The target is a YhcH/YjgK/YiaL family protein from Eubacteriales.

Target sequence: MISSSIYTNEDLGKYPEGIQKALEYLMSRDFTQMEPGTYAIDGKDIYAMVMDITTCASADKRPEIHKKYADVQFVAKGREMLGYAPDIGDLTVADGKEEGDIYFYDDVGDESFLIATKGCYNIFFPNDIHRPGCMVDHPGKVRKVVVKVSMDRV

Starting minibinder sequence: GREVSEEDARRVYELLRELSFEGFMEFNQNFPGLGFDMNEVYQLMKPAEEGDEEKFVEAFRKIASYQGITAEEAEEMIRKLREYVKANQ

Here is the predicted structure of the unmutated complex.
């Protein structure tokens, strides 16, 4: 996984082409002025989901992975906490749906948590178990963008 | 705005019972103003596919609260969803 910010002004050339394209998209718009919904960036290979959420306790969120797409999770406004644990092959998927490219765990053992605020992005690859939508101190509103990048472009 | 009622959630349940998982994914991805991620799509479709109306109603109302979906927005979703189901019969 990679945790950074669009405000670092770092050279994006170090990222895979699909991730670079996702980050360029995230830098090009004011997402607080967009309607929630799904937006194509490059066909079905790269697309964005713009969402408003109210964060909740981490116990009420399930750890998840994706096998066909990487997630670029971005905060446009508000604060979100995200859980993270690497998939080292010692856990069993509890349930999921191949059609949705989504798989869940019941427990991930040692889990790290990251605080994301405006301009923060967190990149989760298929080996990165993540728990999005968690509150920091109390429930709060977040405008977030999740860019899905096909692993064929990574 | 007015919160989503149990009756609104039951109307959504009835419509999702007529869709496959892939059908609701397609609806969700093609209708602006609604932004369920795949976690939420899964939470709705699982009880819908199982025929568990009570679990569905609870899940939908929790997700609507989580996303700040009003009763008016749910009614618009129901209208669009009904049209989608009809077009795929």
């Amino acid at each position: 996984m990679i945790s950074s910010s669009i405000y670092t002004n770092e050279d994006l050339g170090k990222y895979p082409e699909g991730i670079q394209k996702a980050l360029e998209y995230l830098m090009s718009r004011d997402f607080t002025q967009m309607e929630p919904g799904t937006y194509a960036i490059d066909g079905k290979d790269i697309y964005a989901m713009v969402m408003d959420i109210t964060t909740c306790a981490s116990a009420d969120k399930r750890p998840e992975i994706h096998k066909k797409y990487a997630d670029v999770q971005f905060v446009a406004k508000g604060r979100e906490m995200l859980g993270y644990a690497p998939d080292i092959g010692d856990l069993t998927v509890a349930d999921g749906k191949e059609e949705g490219d989504i798989y869940f765990y019941d427990d991930v053992g040692d889990e790290s948590f990251l605080i994301a605020t405006k301009g923060c992005y967190n990149i989760f690859f298929p080996n990165d178990i993540h728990r999005p939508g968690c509150m920091v101190d109390h429930p709060g509103k977040v405008r977030k963008v999740v860019v899905k990048v096909s692993m064929d472009r990574v | 705005g007015r919160e989503v009622s149990e009756e609104d959630a039951r109307r959504v349940y009835e419509l999702l019972r007529e869709l496959s998982f892939e059908g609701f994914m397609e609806f969700n991805q093609n209708f602006p103003g609604l932004g369920f991620d795949m976690n939420e799509v899964y939470q709705l479709m699982k009880p819908a596919e199982e025929g568990d109306e009570e679990k569905f109603v609870e899940a939908f109302r929790k997700i609507a609260s989580y996303q700040g979906i009003t009763a008016e927005e749910a009614e618009e979703m129901i209208r669009k969803l009904r049209e989608y189901v009809k077009a795929n019969q």

All structures here are computer models of the binder with its target, so the binding outcomes are predictions and not measurements.

The first variant changed binder phenylalanine 21 to histidine and was predicted to bind far more weakly. Phe21, in helix 2, had rested against target Lys97, Glu99 and Gly100, and with histidine the binder could not be placed reliably. The smaller, more polar ring probably covered that surface less well. The starting design remained the parent sequence.

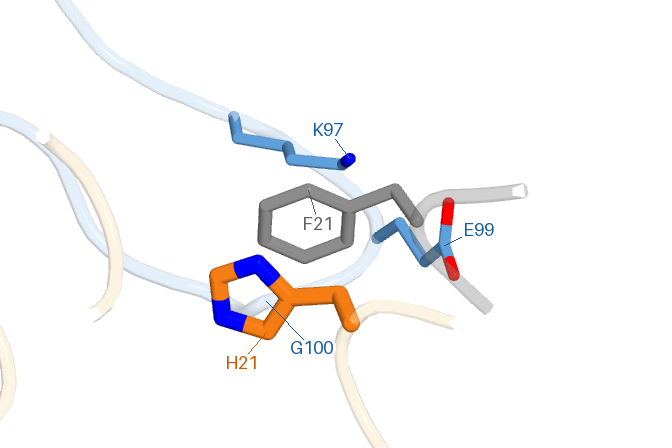
Phenylalanine 21 to histidine beside target Lys97, Glu99 and Gly100, with the old side chain gray, the new one orange and target residues blue. The close-ups each come from a single predicted structure, whose polar contacts are dashed; the text follows the consensus of the predictions, so the two can differ.

Changing methionine 25 to lysine in helix 2, along with glycine 35 to tyrosine in the following loop, left predicted binding about the same. Met25 had touched target Glu99, whereas Lys25 hydrogen-bonded to the backbone of target Gly100. Tyr35 lay against target Met51 and Ile53, where glycine had only grazed Met51. The binder also shifted, gaining a salt bridge from its Asp37 to target Lys61 but losing hydrogen bonds to target Pro36 and Glu64. The gains and losses may have canceled, and neither mutation was kept.

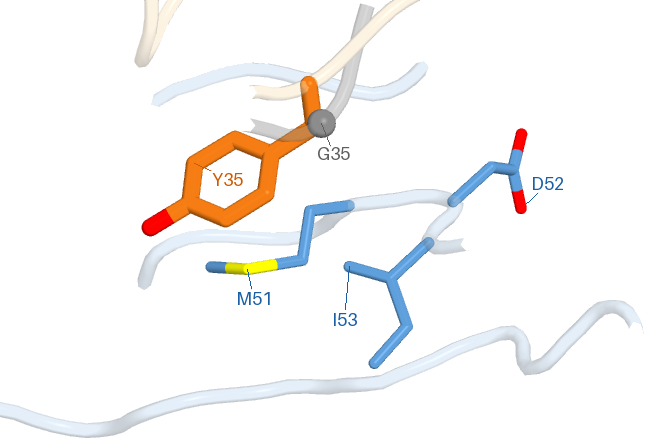
Glycine 35 to tyrosine near target Met51, Asp52 and Ile53, with the old binder laid onto the new pose.

With methionine 25 to histidine and glycine 33 to aspartate, the binder was predicted to bind more weakly, and both were dropped. In the parent sequence, Met25 met target Glu99, and the loop backbone at Gly33 hydrogen-bonded to that of target Pro36. Aspartate may have restricted a turn that glycine allowed, but the variant gave no dependable complex to check.

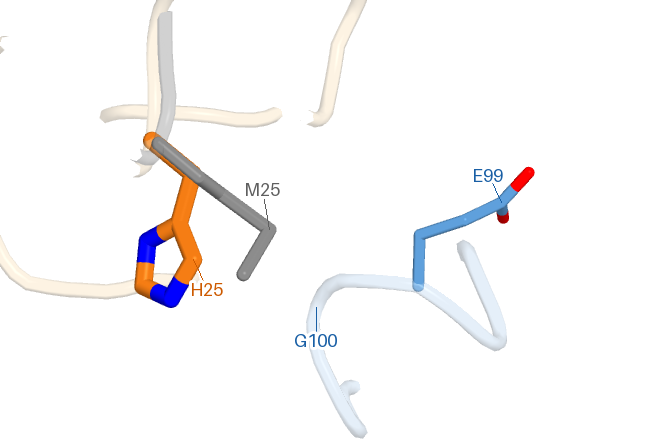
Methionine 25 to histidine near target Glu99 and Gly100, with the variant laid onto the parent's pose.

In helix 3, lysine 46 to leucine plus glutamate 49 to aspartate gave a variant predicted to bind much more weakly. Lys46 and Glu49 had formed salt bridges with target Asp95 and Lys97, respectively. Leucine has no charge and aspartate has less reach than glutamate, so both pairings could have suffered, although no clear binding mode emerged. The parent sequence stood.

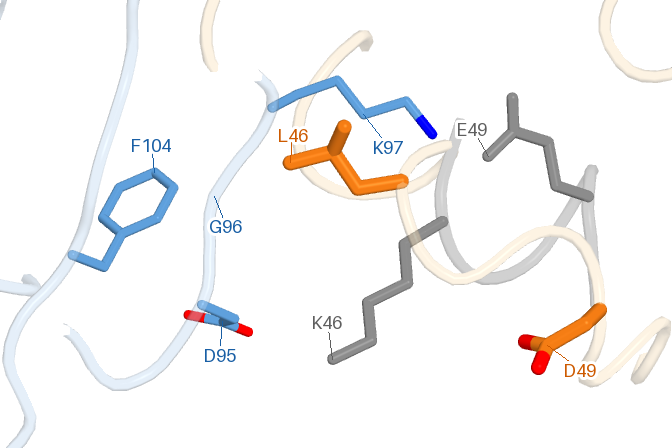
Lysine 46 to leucine and glutamate 49 to aspartate near target Asp95 and Lys97, overlaid on the parent's pose.

Next came phenylalanine 21 to tyrosine with glycine 35 to glutamine, and this variant was predicted to bind far more tightly. Tyr21 preserved the ring's contacts with target Lys97, Glu99 and Gly100. Gln35 reached target Gly37, Met49 and Met51 and hydrogen-bonded to both the backbone and side chain of target Thr38. Filling the space beside glycine with a polar amide is a plausible explanation, but neither mutation was made alone. Both entered the parent sequence.

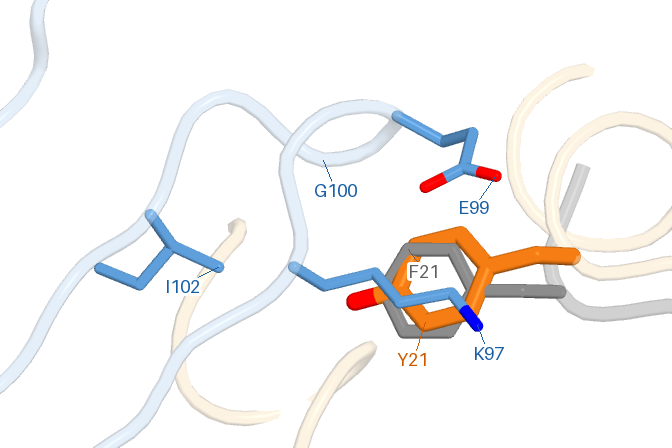
Phenylalanine 21 to tyrosine beside target Lys97, Glu99, Gly100 and Ile102.

After a change of methionine 38 to tyrosine in helix 3, the binder was predicted to bind far more weakly. Met38 had only brushed target Met49, Gly100 and Ile102, while the ring pressed against target Met49, His66, Ile102 and Lys148. The binder moved, and despite new contacts with target Lys61 and Arg62, its loop lost hydrogen bonds to target Pro36 and Thr38. The ring was probably too bulky for the existing fit, and it was not kept.

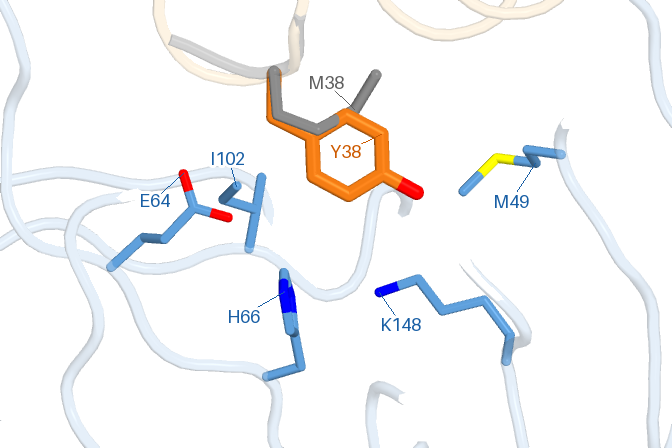
Methionine 38 to tyrosine among target Met49, His66, Ile102 and Lys148, with the old binder laid onto the new pose.

The variant carrying tyrosine 42 to phenylalanine, also in helix 3, was predicted to bind more weakly. The ring still lay on target Gly96, Lys97 and Phe104, but the hydrogen bond to target Asp95 disappeared with the hydroxyl, and the binder shifted. That bond likely helped hold the helix in position, so Tyr42 stayed.

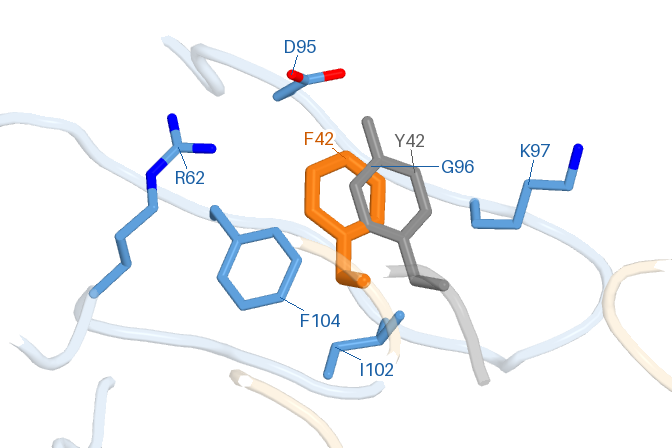
Tyrosine 42 to phenylalanine beside target Asp95, Gly96, Lys97 and Phe104.

Mutating glutamine 35 to histidine produced a binder predicted to bind much more weakly. Histidine retained the contacts with target Gly37, Met49 and Met51 and the hydrogen bond to the target Thr38 side chain, but missed the Thr38 backbone. A rigid ring may have been unable to match the flexible amide's geometry. Gln35 was retained.

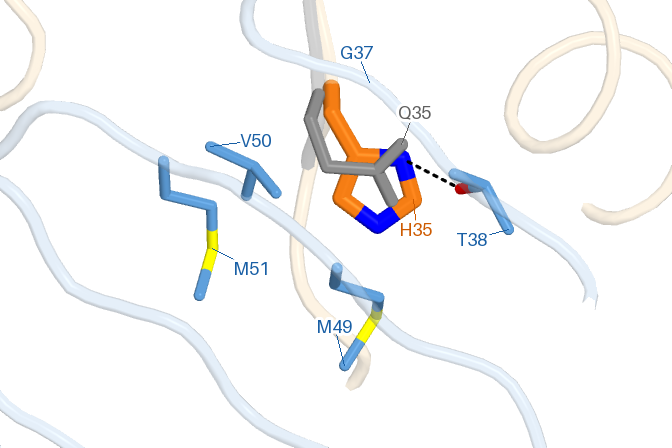
Glutamine 35 to histidine near target Gly37, Thr38, Met49 and Met51.

Glutamine 35 to isoleucine was then paired with tyrosine 42 to glutamate, and the result was predicted to bind far more weakly. No trustworthy placement was found. Isoleucine cannot supply glutamine's hydrogen bonds to target Thr38, and glutamate would put a negative charge near target Asp95 in place of an aromatic ring. Either could have hurt, and neither was carried forward.

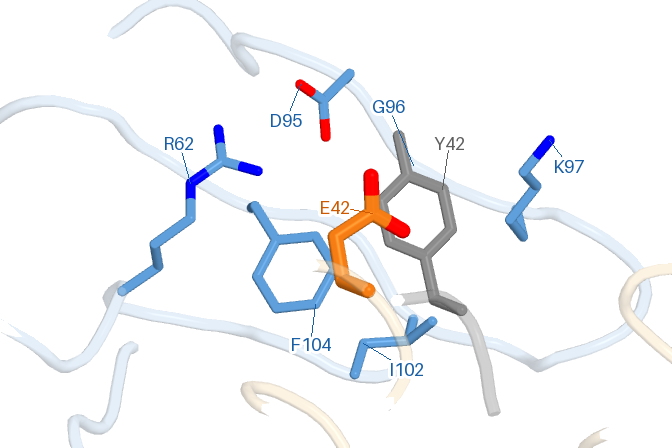
Tyrosine 42 to glutamate with target Asp95, Gly96, Lys97 and Phe104.

A variant combining methionine 38 to glutamate and asparagine 39 to glutamine was predicted to bind more tightly. Where methionine had made little contact, Glu38 lay against target Met49 and formed a salt bridge with target Lys148, though it sat close to the target's acidic Glu64 and Asp71. Gln39 kept asparagine's contacts with target Glu64 and Phe104 and also reached target Arg62, hydrogen-bonding to its backbone. Helix 4 gained backbone contacts around target Thr54, while some packing was lost elsewhere. The new charge pair and longer amide may both have helped, and the pair joined the parent sequence.

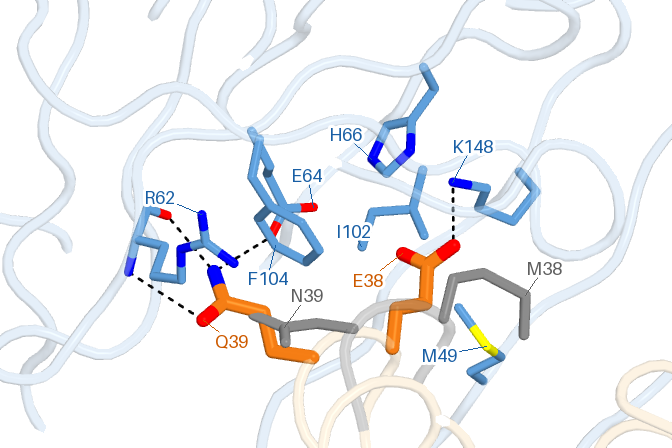
Methionine 38 to glutamate and asparagine 39 to glutamine among target Met49, Arg62, Glu64, Phe104 and Lys148.

With glutamine 29 to valine in helix 2 and glutamine 35 to leucine, the design was predicted to bind more weakly. Val29 touched target Thr38 as glutamine had. Gln35 had by now been resting on target Gly37 and Met51, and leucine found no consistent contact. Losing that packing may explain the decline, though the mutations were not separated. Both were discarded.

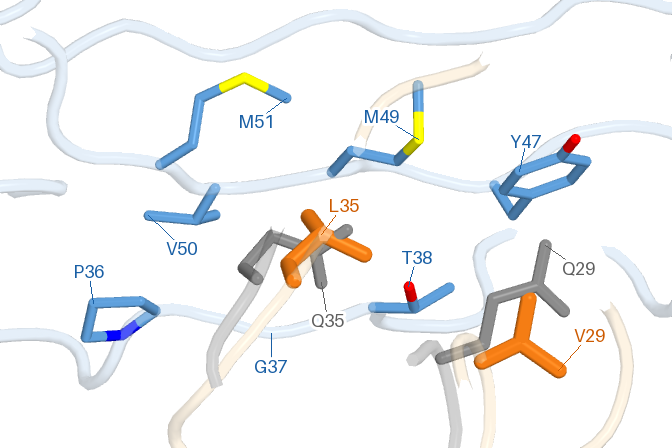
Glutamine 29 to valine and glutamine 35 to leucine near target Gly37, Thr38 and Met51.

In helix 4, tyrosine 66 to serine yielded a variant predicted to bind more tightly. Tyr66 had packed and hydrogen-bonded along target Thr54, Thr55 and Cys56, whereas serine hardly reached Thr54. Binder Gln67 now settled against that threonine, and the bond from binder Gly33 to target Pro36 was lost. The contacts do not readily explain the gain, although removing the ring may have let the helix sit more comfortably. Ser66 became part of the parent sequence.

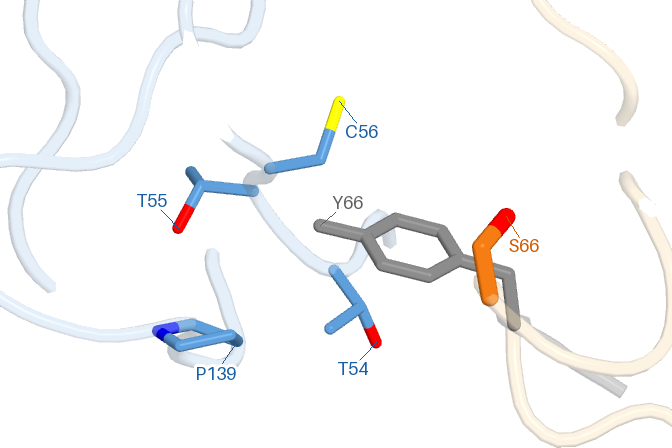
Tyrosine 66 to serine beside target Thr54, Thr55 and Cys56.

The next variant, glutamine 35 to proline with glutamine 39 to aspartate, was predicted to bind more weakly and was set aside. Pro35 kept glutamine's current contact with target Pro36 and added target Met51. Asp39 still touched target Phe104 but lost the hydrogen bonds to target Arg62 and Glu64, facing the latter with a like charge. That repulsion plausibly contributed, as may the loss of the salt bridge between binder Asp37 and target Lys61.

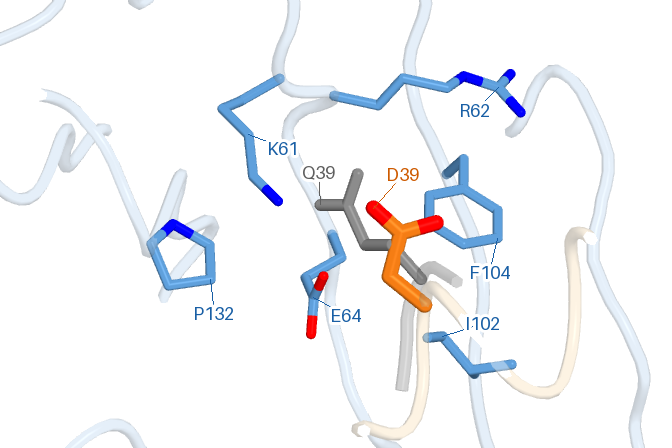
Glutamine 39 to aspartate near target Lys61, Arg62, Glu64 and Phe104.

When glutamine 29 to leucine accompanied glutamine 39 to tyrosine, the binder was predicted to bind far more weakly. Position 29 gave up its packing and backbone hydrogen bond with target Thr38 for contact with target Tyr47. Tyr39 lay on target Lys61, Arg62 and Phe104 without glutamine's hydrogen bonds to Arg62 and Glu64. The new packing apparently could not replace the polar contacts, and both glutamines stayed.

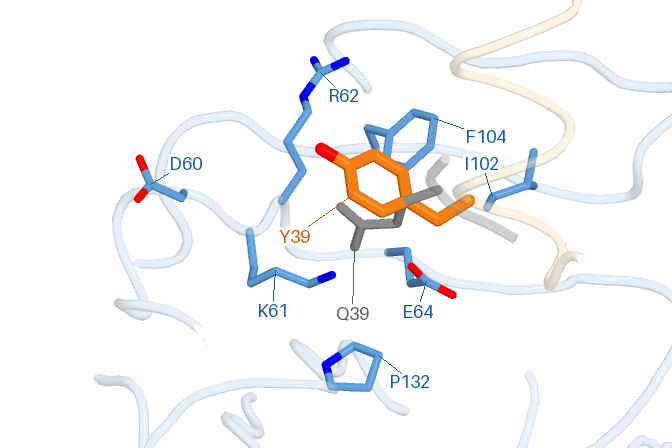
Glutamine 39 to tyrosine near target Lys61, Arg62, Glu64 and Phe104.

Tyrosine 21 to histidine together with tyrosine 42 to lysine gave a design predicted to bind much more weakly. The tyrosines had covered much of the target stretch from Asp95 to Gly100, and without them no convincing complex formed. This fit the earlier signs that both sites preferred large aromatic rings. The parent sequence was unchanged.

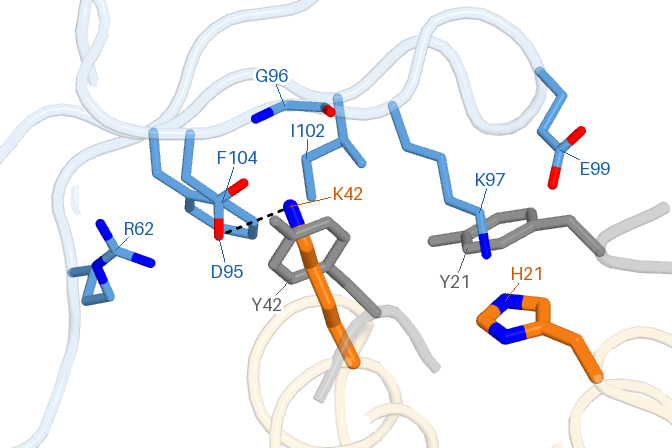
Tyrosine 21 to histidine and tyrosine 42 to lysine around target Asp95, Lys97, Glu99 and Phe104.

Carrying proline 32 to isoleucine and glutamate 49 to arginine, the binder was predicted to bind far more weakly. Pro32, in the loop, had only skimmed target Pro36, while Glu49 had paired with target Lys97. Neither replacement held a stable contact. Reversing the charge beside that lysine is a likely cause, though losing proline could also have loosened the loop. Neither mutation was adopted.

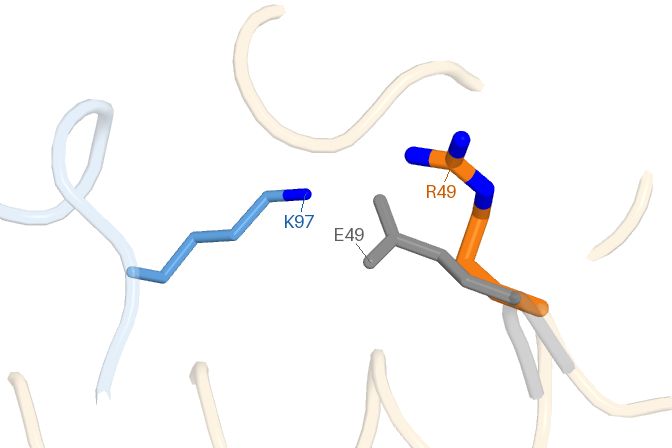
Glutamate 49 to arginine beside target Lys97.

The tyrosine 42 to leucine variant was predicted to bind much more weakly and was not kept. Leucine still touched target Lys97 and Phe104, but lost the hydrogen bond to target Asp95 and the packing on Asp95 and Gly96. Alongside the phenylalanine result, this suggested that both ring and hydroxyl mattered.

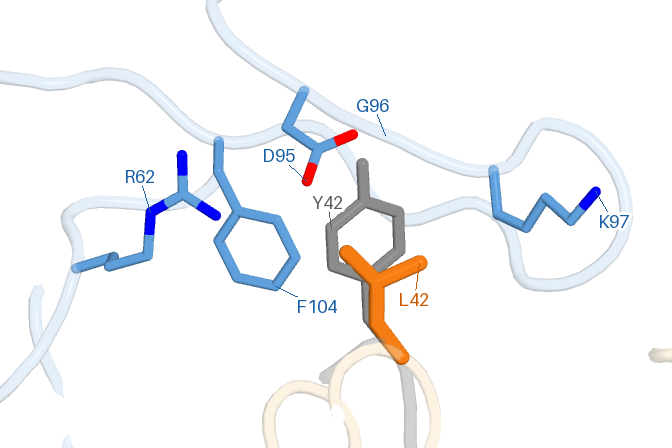
Tyrosine 42 to leucine beside target Asp95, Gly96, Lys97 and Phe104.

The best design overall carried phenylalanine 21 to tyrosine, glycine 35 to glutamine, methionine 38 to glutamate, asparagine 39 to glutamine and tyrosine 66 to serine. It was predicted to bind far more tightly than the starting design, with a confidently modeled interface.

Final sequence: GREVSEEDARRVYELLRELSYEGFMEFNQNFPGLQFDEQEVYQLMKPAEEGDEEKFVEAFRKIASSQGITAEEAEEMIRKLREYVKANQ

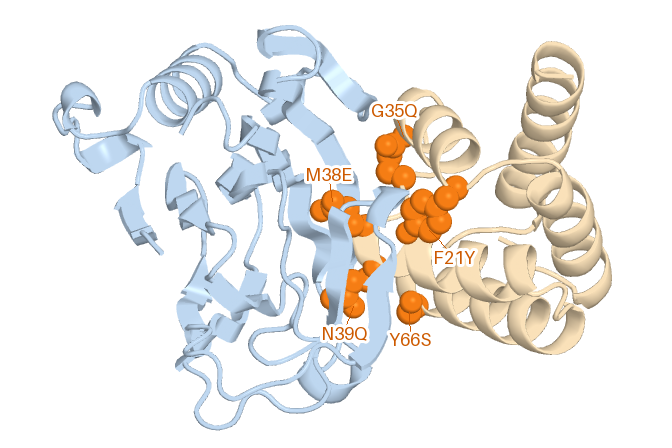
The final complex, with the target pale blue, the binder pale orange and the side chains that differ from the start as orange spheres.

For this target, the predictions favored large aromatic rings over its Asp95 to Gly100 stretch. Binder Tyr21 covered target Lys97, Glu99 and Gly100, while binder Tyr42 lay on target Lys97 and Phe104 and hydrogen-bonded to Asp95. Around them, the favored side chains were long and polar: glutamate at 49 for target Lys97 and, as a pair, glutamate at 38 for target Lys148 with glutamine at 39 for target Arg62 and Glu64. Glutamine was also preferred at binder position 35, although its hydrogen bonds to target Thr38 did not persist in later models, and a small serine was preferred to tyrosine at 66.

Single mutations in the binder argued against histidine at 21 or 35, tyrosine at 38, and losing the hydroxyl or ring at 42. Paired mutations argued, less directly, against shortening or reversing the charged side chain at 49, putting an acid at 39, and trading the glutamines at 29, 35 and 39 for hydrophobic residues.